# Side chains at a minibinder interface with a META domain protein

The target, a META domain protein from the Terrabacteria group: MGRSGKKAVATVAVVAAVSMTATACQAKPAAEIVGKQWQITAIFDDPNLPHGVPDGTQAPTITLGQTTYTFADSCGNGSGSLQWKGEAVEFGAPEQTRSLDCSDQAQTYSERFHKIVAGEFTYKQDNNGLRMREMKDTKPGEDRRGWTATTSGYTEGR

The starting binder, 91 residues long: QKLIYELKVKMNQDEIADLFIYLFQNIKGKKTPDGYIYFYFKKKGDIYQIEFYYKGKITKKSKKKFKKQMKKVFKYLKKKGLKPKFFKIEQ

The binder's helix 1 lay across a target sheet bearing Phe44, Arg131 and Thr148, while its strands 2 and 3 reached the target loop around Asn48 and Asp55. All structures and outcomes here were predicted by a model, with no experimental check. Each variant was compared with the parent sequence, the best binder so far, and replaced it only by improving on it. Every mutation was in the binder.

## Helix 1 and the target's arginines

With glutamate in place of Ala17, predicted binding improved. Alanine had touched only target Phe44. Glutamate kept that contact, reached target Arg131 and Thr148, and formed a salt bridge with Arg133. A longer, acidic side chain evidently suited this basic patch, although binder Gln13 lost its contacts with target Phe44 and Pro47. This variant became the parent sequence.

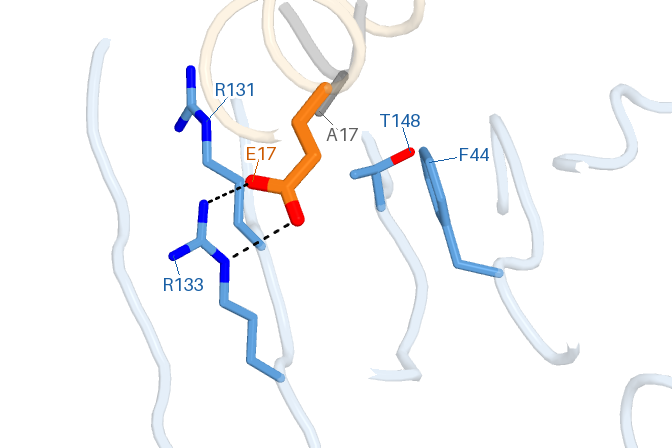
Glutamate (orange) in place of Ala17 (gray), with target Phe44, Arg131, Arg133 and Thr148 (blue). The close-ups each come from a single predicted structure, whose polar contacts are dashed; the text goes by what most predictions agree on, which may be fewer bonds.

Per the model, asparagine in place of Asp14 probably impaired recognition of the target. The salt bridge to target Arg133 became a neutral hydrogen bond. Since the two side chains are nearly the same shape, the missing charge was the likely cause.

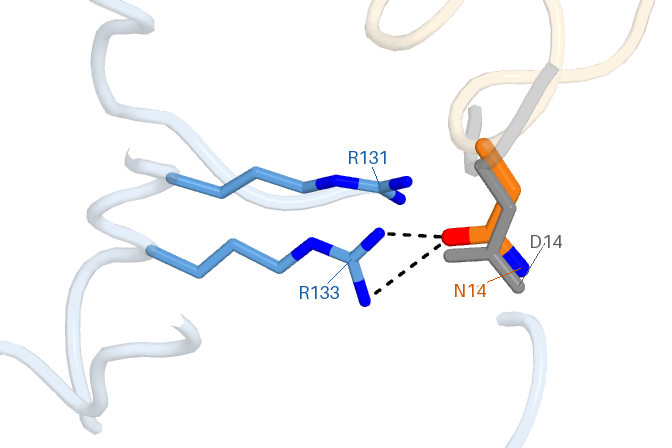
Asparagine in place of Asp14, near target Arg131 and Arg133.

Consider threonine in place of Ile21 with asparagine in place of Tyr53, which greatly worsened predicted binding. The model could no longer place the binder reliably. Ile21 had rested on target Gly129, Arg131 and Thr148, and Tyr53, in strand 3, had hydrogen-bonded to target Asp55. Both replacements offered less nonpolar surface, and either could have been responsible.

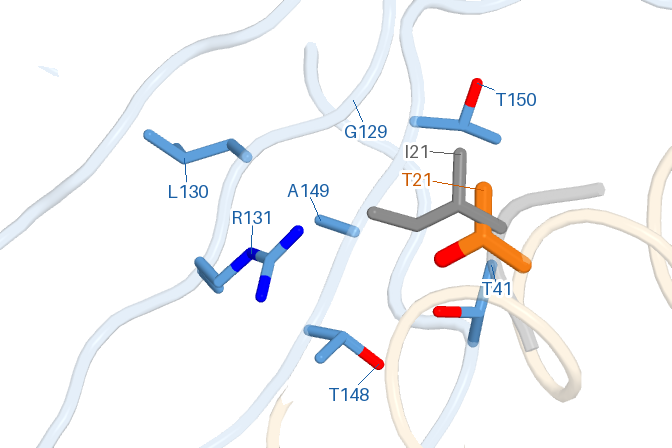
Threonine in place of Ile21, near target Gly129, Arg131 and Thr148.

Glutamate in place of Asp18, alanine in place of Tyr36 and proline in place of Lys55 together appeared to impair modelled binding. Position 18 kept its salt bridge to target Arg131, so suspicion fell on the strands. Alanine gave up the tyrosine's contact with target Glu156, while proline lost the salt bridge to target Asp55 and may have disturbed its strand.

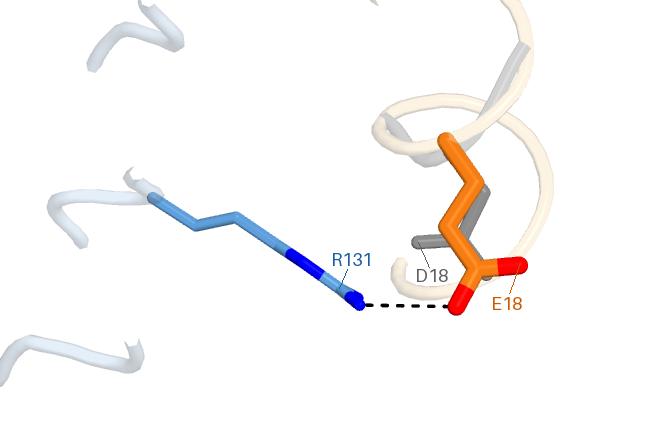
Glutamate in place of Asp18, beside target Arg131.

## The ends of helix 1 and the target's loops

With glutamate in place of Asp14 and arginine in place of Lys28, binding was expected to improve. Glu14 only grazed target Lys124 and Arg133, losing the salt bridge but keeping a negative charge nearby. Like the lysine, Arg28 hydrogen-bonded to the backbone of target Val53, and it added a backbone bond to Pro54 and a salt bridge to Glu156. Its broad guanidinium group plausibly drove the gain, though neither mutation was tested alone. Both entered the parent sequence.

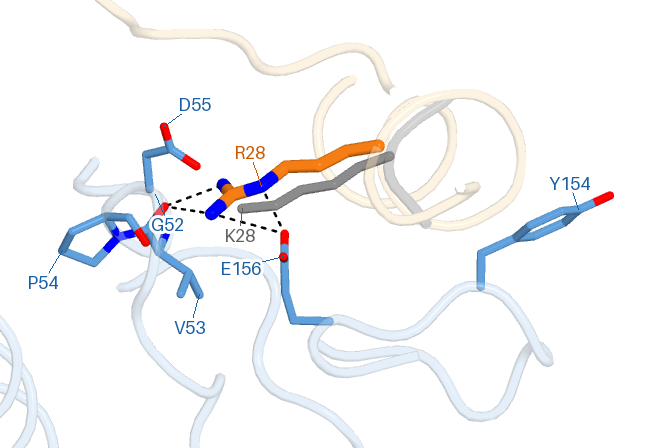
Arginine in place of Lys28, with target Val53, Pro54, Tyr154 and Glu156.

In the model, methionine in place of Ile16 with alanine in place of Gly29 probably weakened recognition. Methionine met the same target residues, Phe44 and Pro50, and alanine gained a contact with target Tyr154. Binder Gln13, however, let go of target Phe44 and Pro47, perhaps reflecting a shift in how the helix sat.

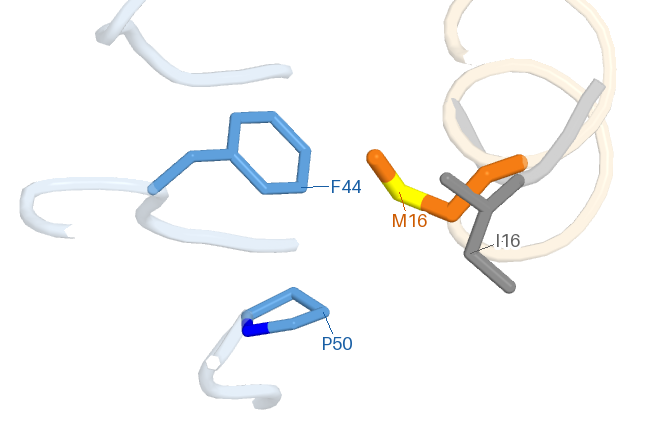
Methionine in place of Ile16, beside target Phe44 and Pro50.

Take alanine in place of Tyr38, arginine in place of Lys43 and tryptophan in place of Tyr76, which lowered predicted binding. In strand 2, Tyr38 had lain against target Pro54 and Asp55 and hydrogen-bonded to the latter's backbone, whereas alanine scarcely reached Asp55. Arg43 added hydrogen bonds to target Pro47 and Asn48, and position 76, in helix 2, stayed off the interface. Losing the Tyr38 ring seemed the likeliest cost.

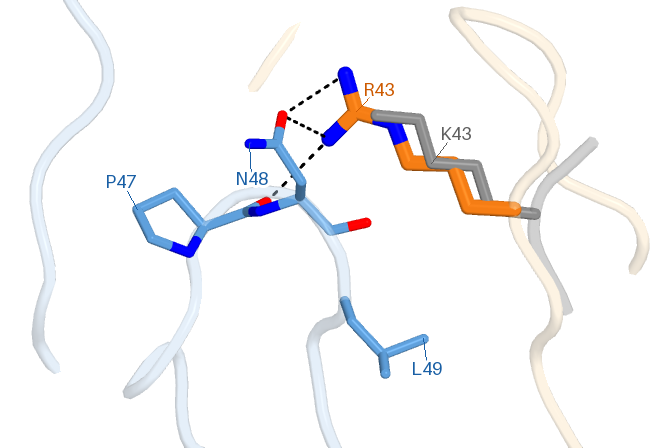
Arginine in place of Lys43, with target Pro47, Asn48 and Leu49.

Arginine in place of Glu14, alanine in place of Glu17 and glutamate in place of the loop residue Lys30 appeared to impair predicted binding severely. No dependable complex emerged. Lys30 had made no lasting contact, but the other mutations removed the salt bridge to target Arg133 and brought a positive charge toward that basic patch, suggesting repulsion.

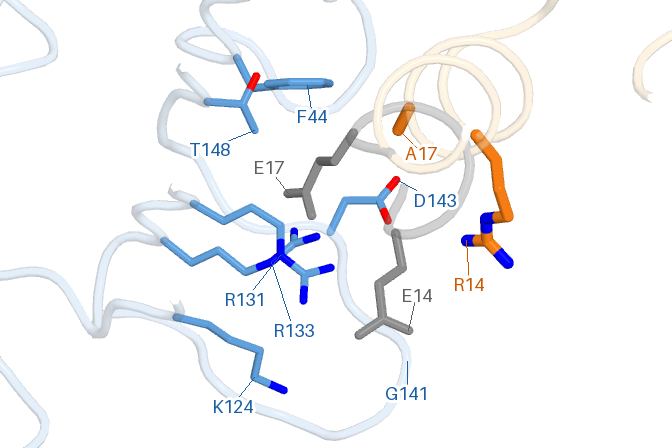
Arginine in place of Glu14 and alanine in place of Glu17, near target Phe44, Lys124, Arg131 and Arg133.

## The helix face and the adjoining binder loop

With tyrosine in place of Phe24 and isoleucine in place of Lys31, predicted binding was essentially untouched. The ring still lay against target Thr41 and Val53, and tyrosine added a hydrogen bond to the Val53 backbone. Loop position 31 lost only a glancing contact with target Arg158. The new bond may merely have repaid the cost of taking a hydroxyl out of water. The parent sequence was retained.

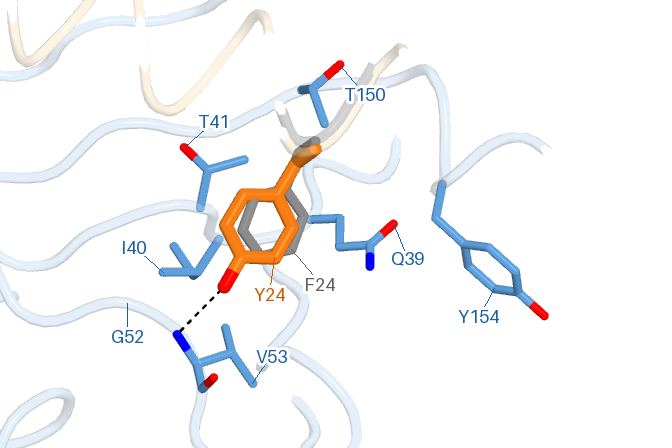
Tyrosine in place of Phe24, with target Thr41 and Val53.

According to the model, serine in place of Gly29 probably impaired recognition. Glycine, at the end of helix 1, had brushed target Thr155, while serine found no stable partner. Binder Gln13 lost its contacts with target Phe44 and Pro47, and binder Tyr36 its hydrogen bond to target Asp55. In this parent sequence, a side chain here may have nudged the binder out of position.

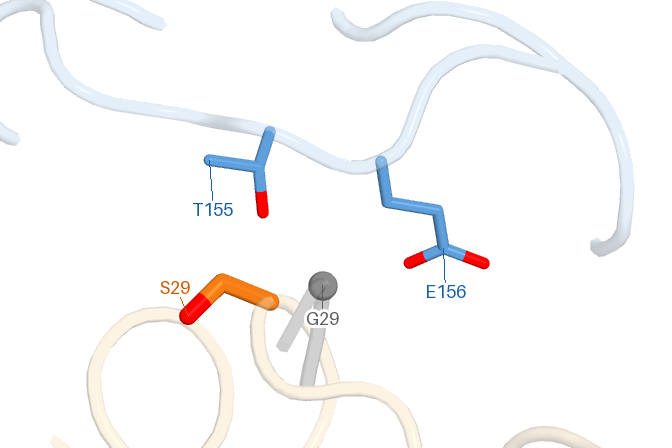
Serine in place of Gly29, near target Thr155 and Glu156.

Consider leucine in place of Ile21 with tyrosine in place of Lys30, which worsened computed binding. Leucine met the same target residues, Gly129, Arg131 and Thr148, and position 30 still had no regular partner. The contacts did not explain the decline, though leucine's different branching may have fitted less snugly.

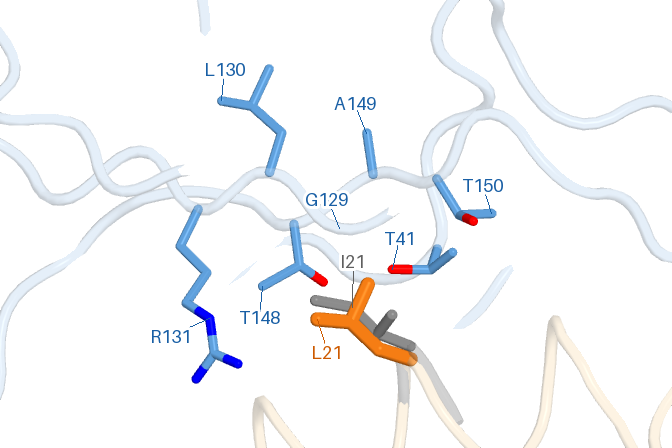
Leucine in place of Ile21, over target Gly129, Arg131 and Thr148.

Tyrosine in place of Glu17, leucine in place of Asn26 and tyrosine in place of Lys55 appeared to damage modelled binding badly. The binder's placement became uncertain. Asn26 had made no steady contact, but Glu17 and Lys55 had formed salt bridges with target Arg133 and Asp55, respectively. Neutral rings could supply neither, which probably contributed.

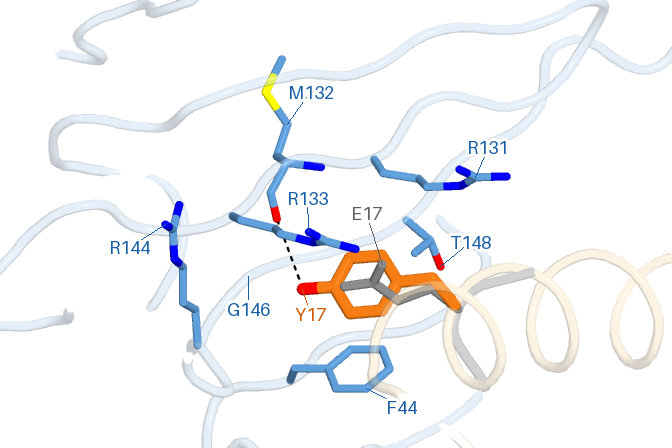
Tyrosine in place of Glu17, near target Phe44, Arg131, Arg133 and Thr148.

With asparagine in place of Gln13 and leucine in place of Ile21, predicted binding was heavily compromised. Glutamine had touched target Phe44 and Asp143 and hydrogen-bonded to the backbones of Pro47 and Arg144. Asparagine, one carbon shorter, kept only the Asp143 contact. Leucine held its position's contacts and added target Ala149. This larger decline than in the earlier leucine variant suggested that reach mattered at position 13.

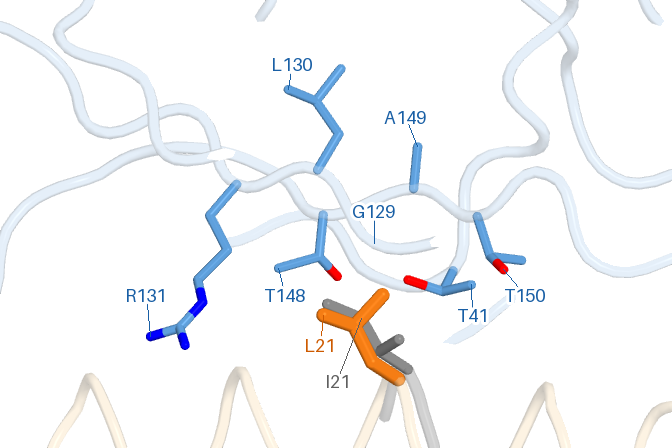
Leucine in place of Ile21, with target Gly129, Arg131, Thr148 and Ala149.

## The binder's strands and the target's Asn48 to Asp55 loop

Per the model, arginine in place of Lys43 on its own probably left recognition intact. It still lay against target Asn48 and added a hydrogen bond to it, while binder Gln13 lost its bond to target Pro47. The parent sequence kept lysine. This result pointed to position 38 or 76 as the source of the earlier triple variant's decline.

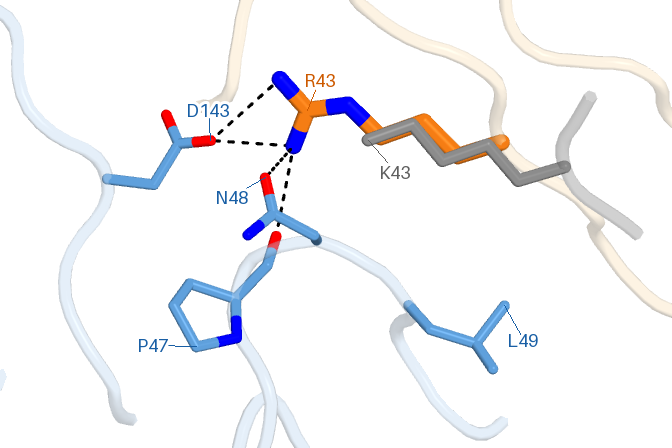
Arginine in place of Lys43, near target Pro47, Asn48 and Asp143.

Take methionine in place of Ile16, serine in place of Tyr40 and alanine in place of Lys55, which reduced predicted binding. Methionine kept target Phe44 but lost Pro50, and position 40, in strand 2, had no steady partner before or after. Alanine removed the salt bridge to target Asp55. Binder Tyr53 picked up contacts with that aspartate, apparently without making up for the losses.

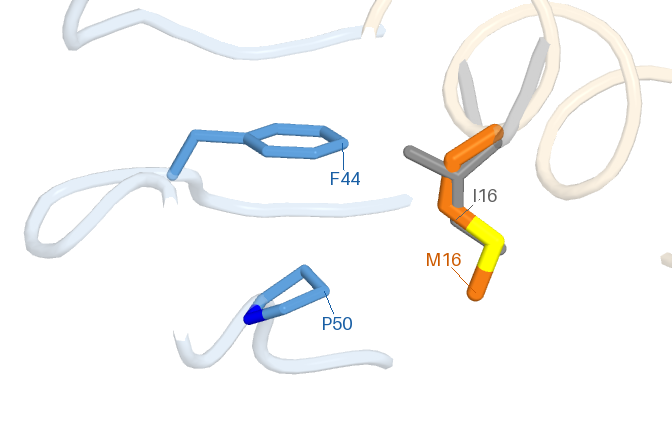
Methionine in place of Ile16, near target Phe44 and Pro50.

Phenylalanine in place of Tyr40 appeared to impair computed binding. Neither ring touched the target consistently, and elsewhere binder Gln13 and Arg28 even gained contacts, with target Arg144 and Thr57 respectively. The interface offered no explanation, though the hydroxyl may have mattered within the binder.

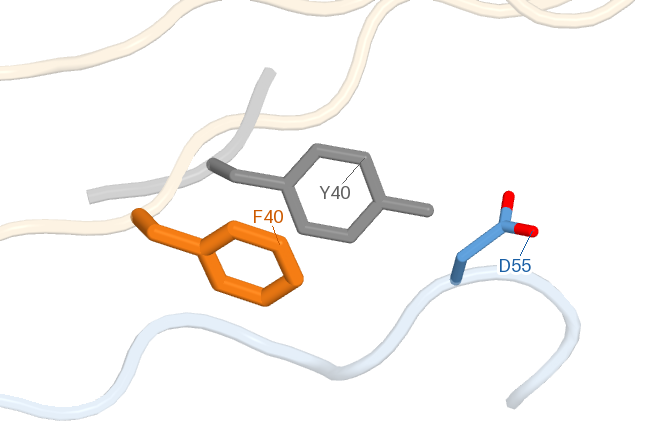
Phenylalanine in place of Tyr40, near target Asp55.

## Helix 1 across the target's sheet

With alanine in place of Phe24, serine in place of Gly29 and valine in place of Phe87, predicted binding improved. Alanine kept target Thr41 and exchanged Val53 for Tyr154, serine now met target Gly153, and binder Tyr36 regained target Glu156. Position 87, in strand 4, stayed off the interface. Serine alone had been unfavorable, so removing the ring at 24 may have let the helix settle differently, although no variant isolated that effect. All three mutations entered the parent sequence.

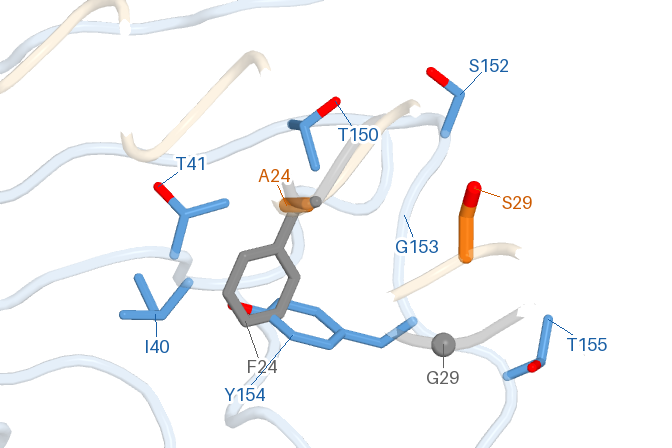
Alanine in place of Phe24 and serine in place of Gly29, with target Thr41, Gly153 and Tyr154.

In the model, valine in place of Ile16, leucine in place of Glu17 and isoleucine in place of Arg28 probably impaired recognition greatly. Valine still touched target Phe44, and leucine covered the same target residues as glutamate but could not form the Arg133 salt bridge. Isoleucine kept target Tyr154 while losing the Val53 hydrogen bond and the Glu156 salt bridge. Nonpolar contact seemed a poor substitute for these pairings.

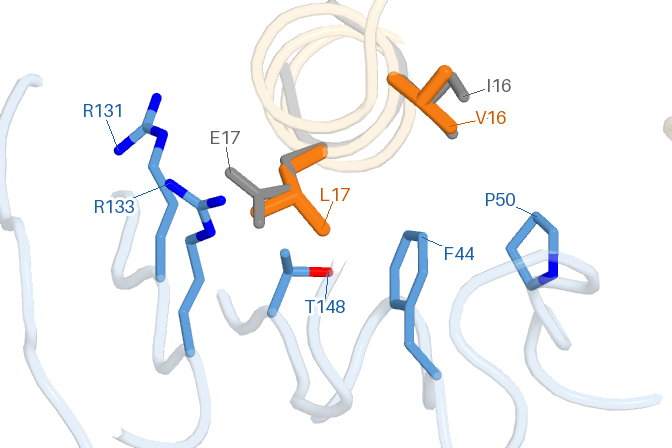
Valine in place of Ile16 and leucine in place of Glu17, near target Phe44, Arg131 and Arg133.

## What the target asks of a binder

The best design carried Glu14, Glu17, Ala24, Arg28, Ser29 and Val87. It was predicted to bind far better than the starting binder, with a confidently modelled interface.

Its sequence: QKLIYELKVKMNQEEIEDLFIYLAQNIRSKKTPDGYIYFYFKKKGDIYQIEFYYKGKITKKSKKKFKKQMKKVFKYLKKKGLKPKFVKIEQ

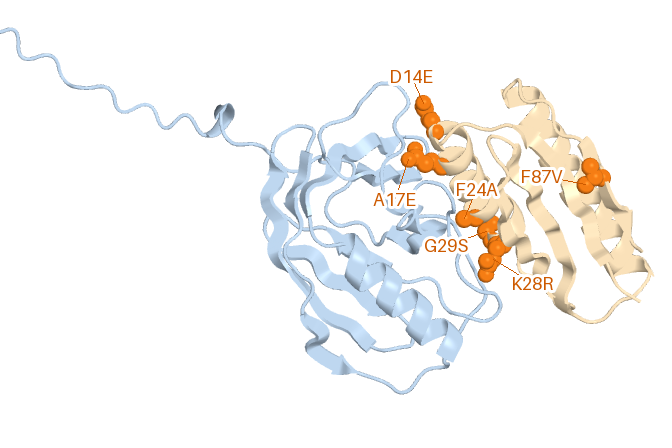
The final complex, with the target pale blue, the binder pale orange and side chains that differ from the start as orange spheres.

The predictions favored a helix with acidic side chains facing the target's arginines: glutamate at 17 for Arg133, an acid at 18 for Arg131, and a negative charge nearby at 14. Binder Ile16, Phe20 and Ile21 supplied nonpolar contact around target Phe44, Pro50 and Thr148, while Gln13 and Gln25 reached target backbone groups. Arginine at 28 linked target Val53 and Glu156. From the strands, binder Tyr36, Tyr38 and Lys55 engaged target Glu156 and Asp55, and either lysine or arginine served at 43, beside target Asn48.

The predictions disfavored variants that removed the charges at 14, 17, 28 or 55, shortened Gln13 or Tyr38, or replaced either isoleucine, although most of that evidence came from combined mutations. Tyr40 was worth keeping despite its lack of steady target contact. Serine at 29 was favored only alongside Ala24 and Val87, so those three were best treated as a set.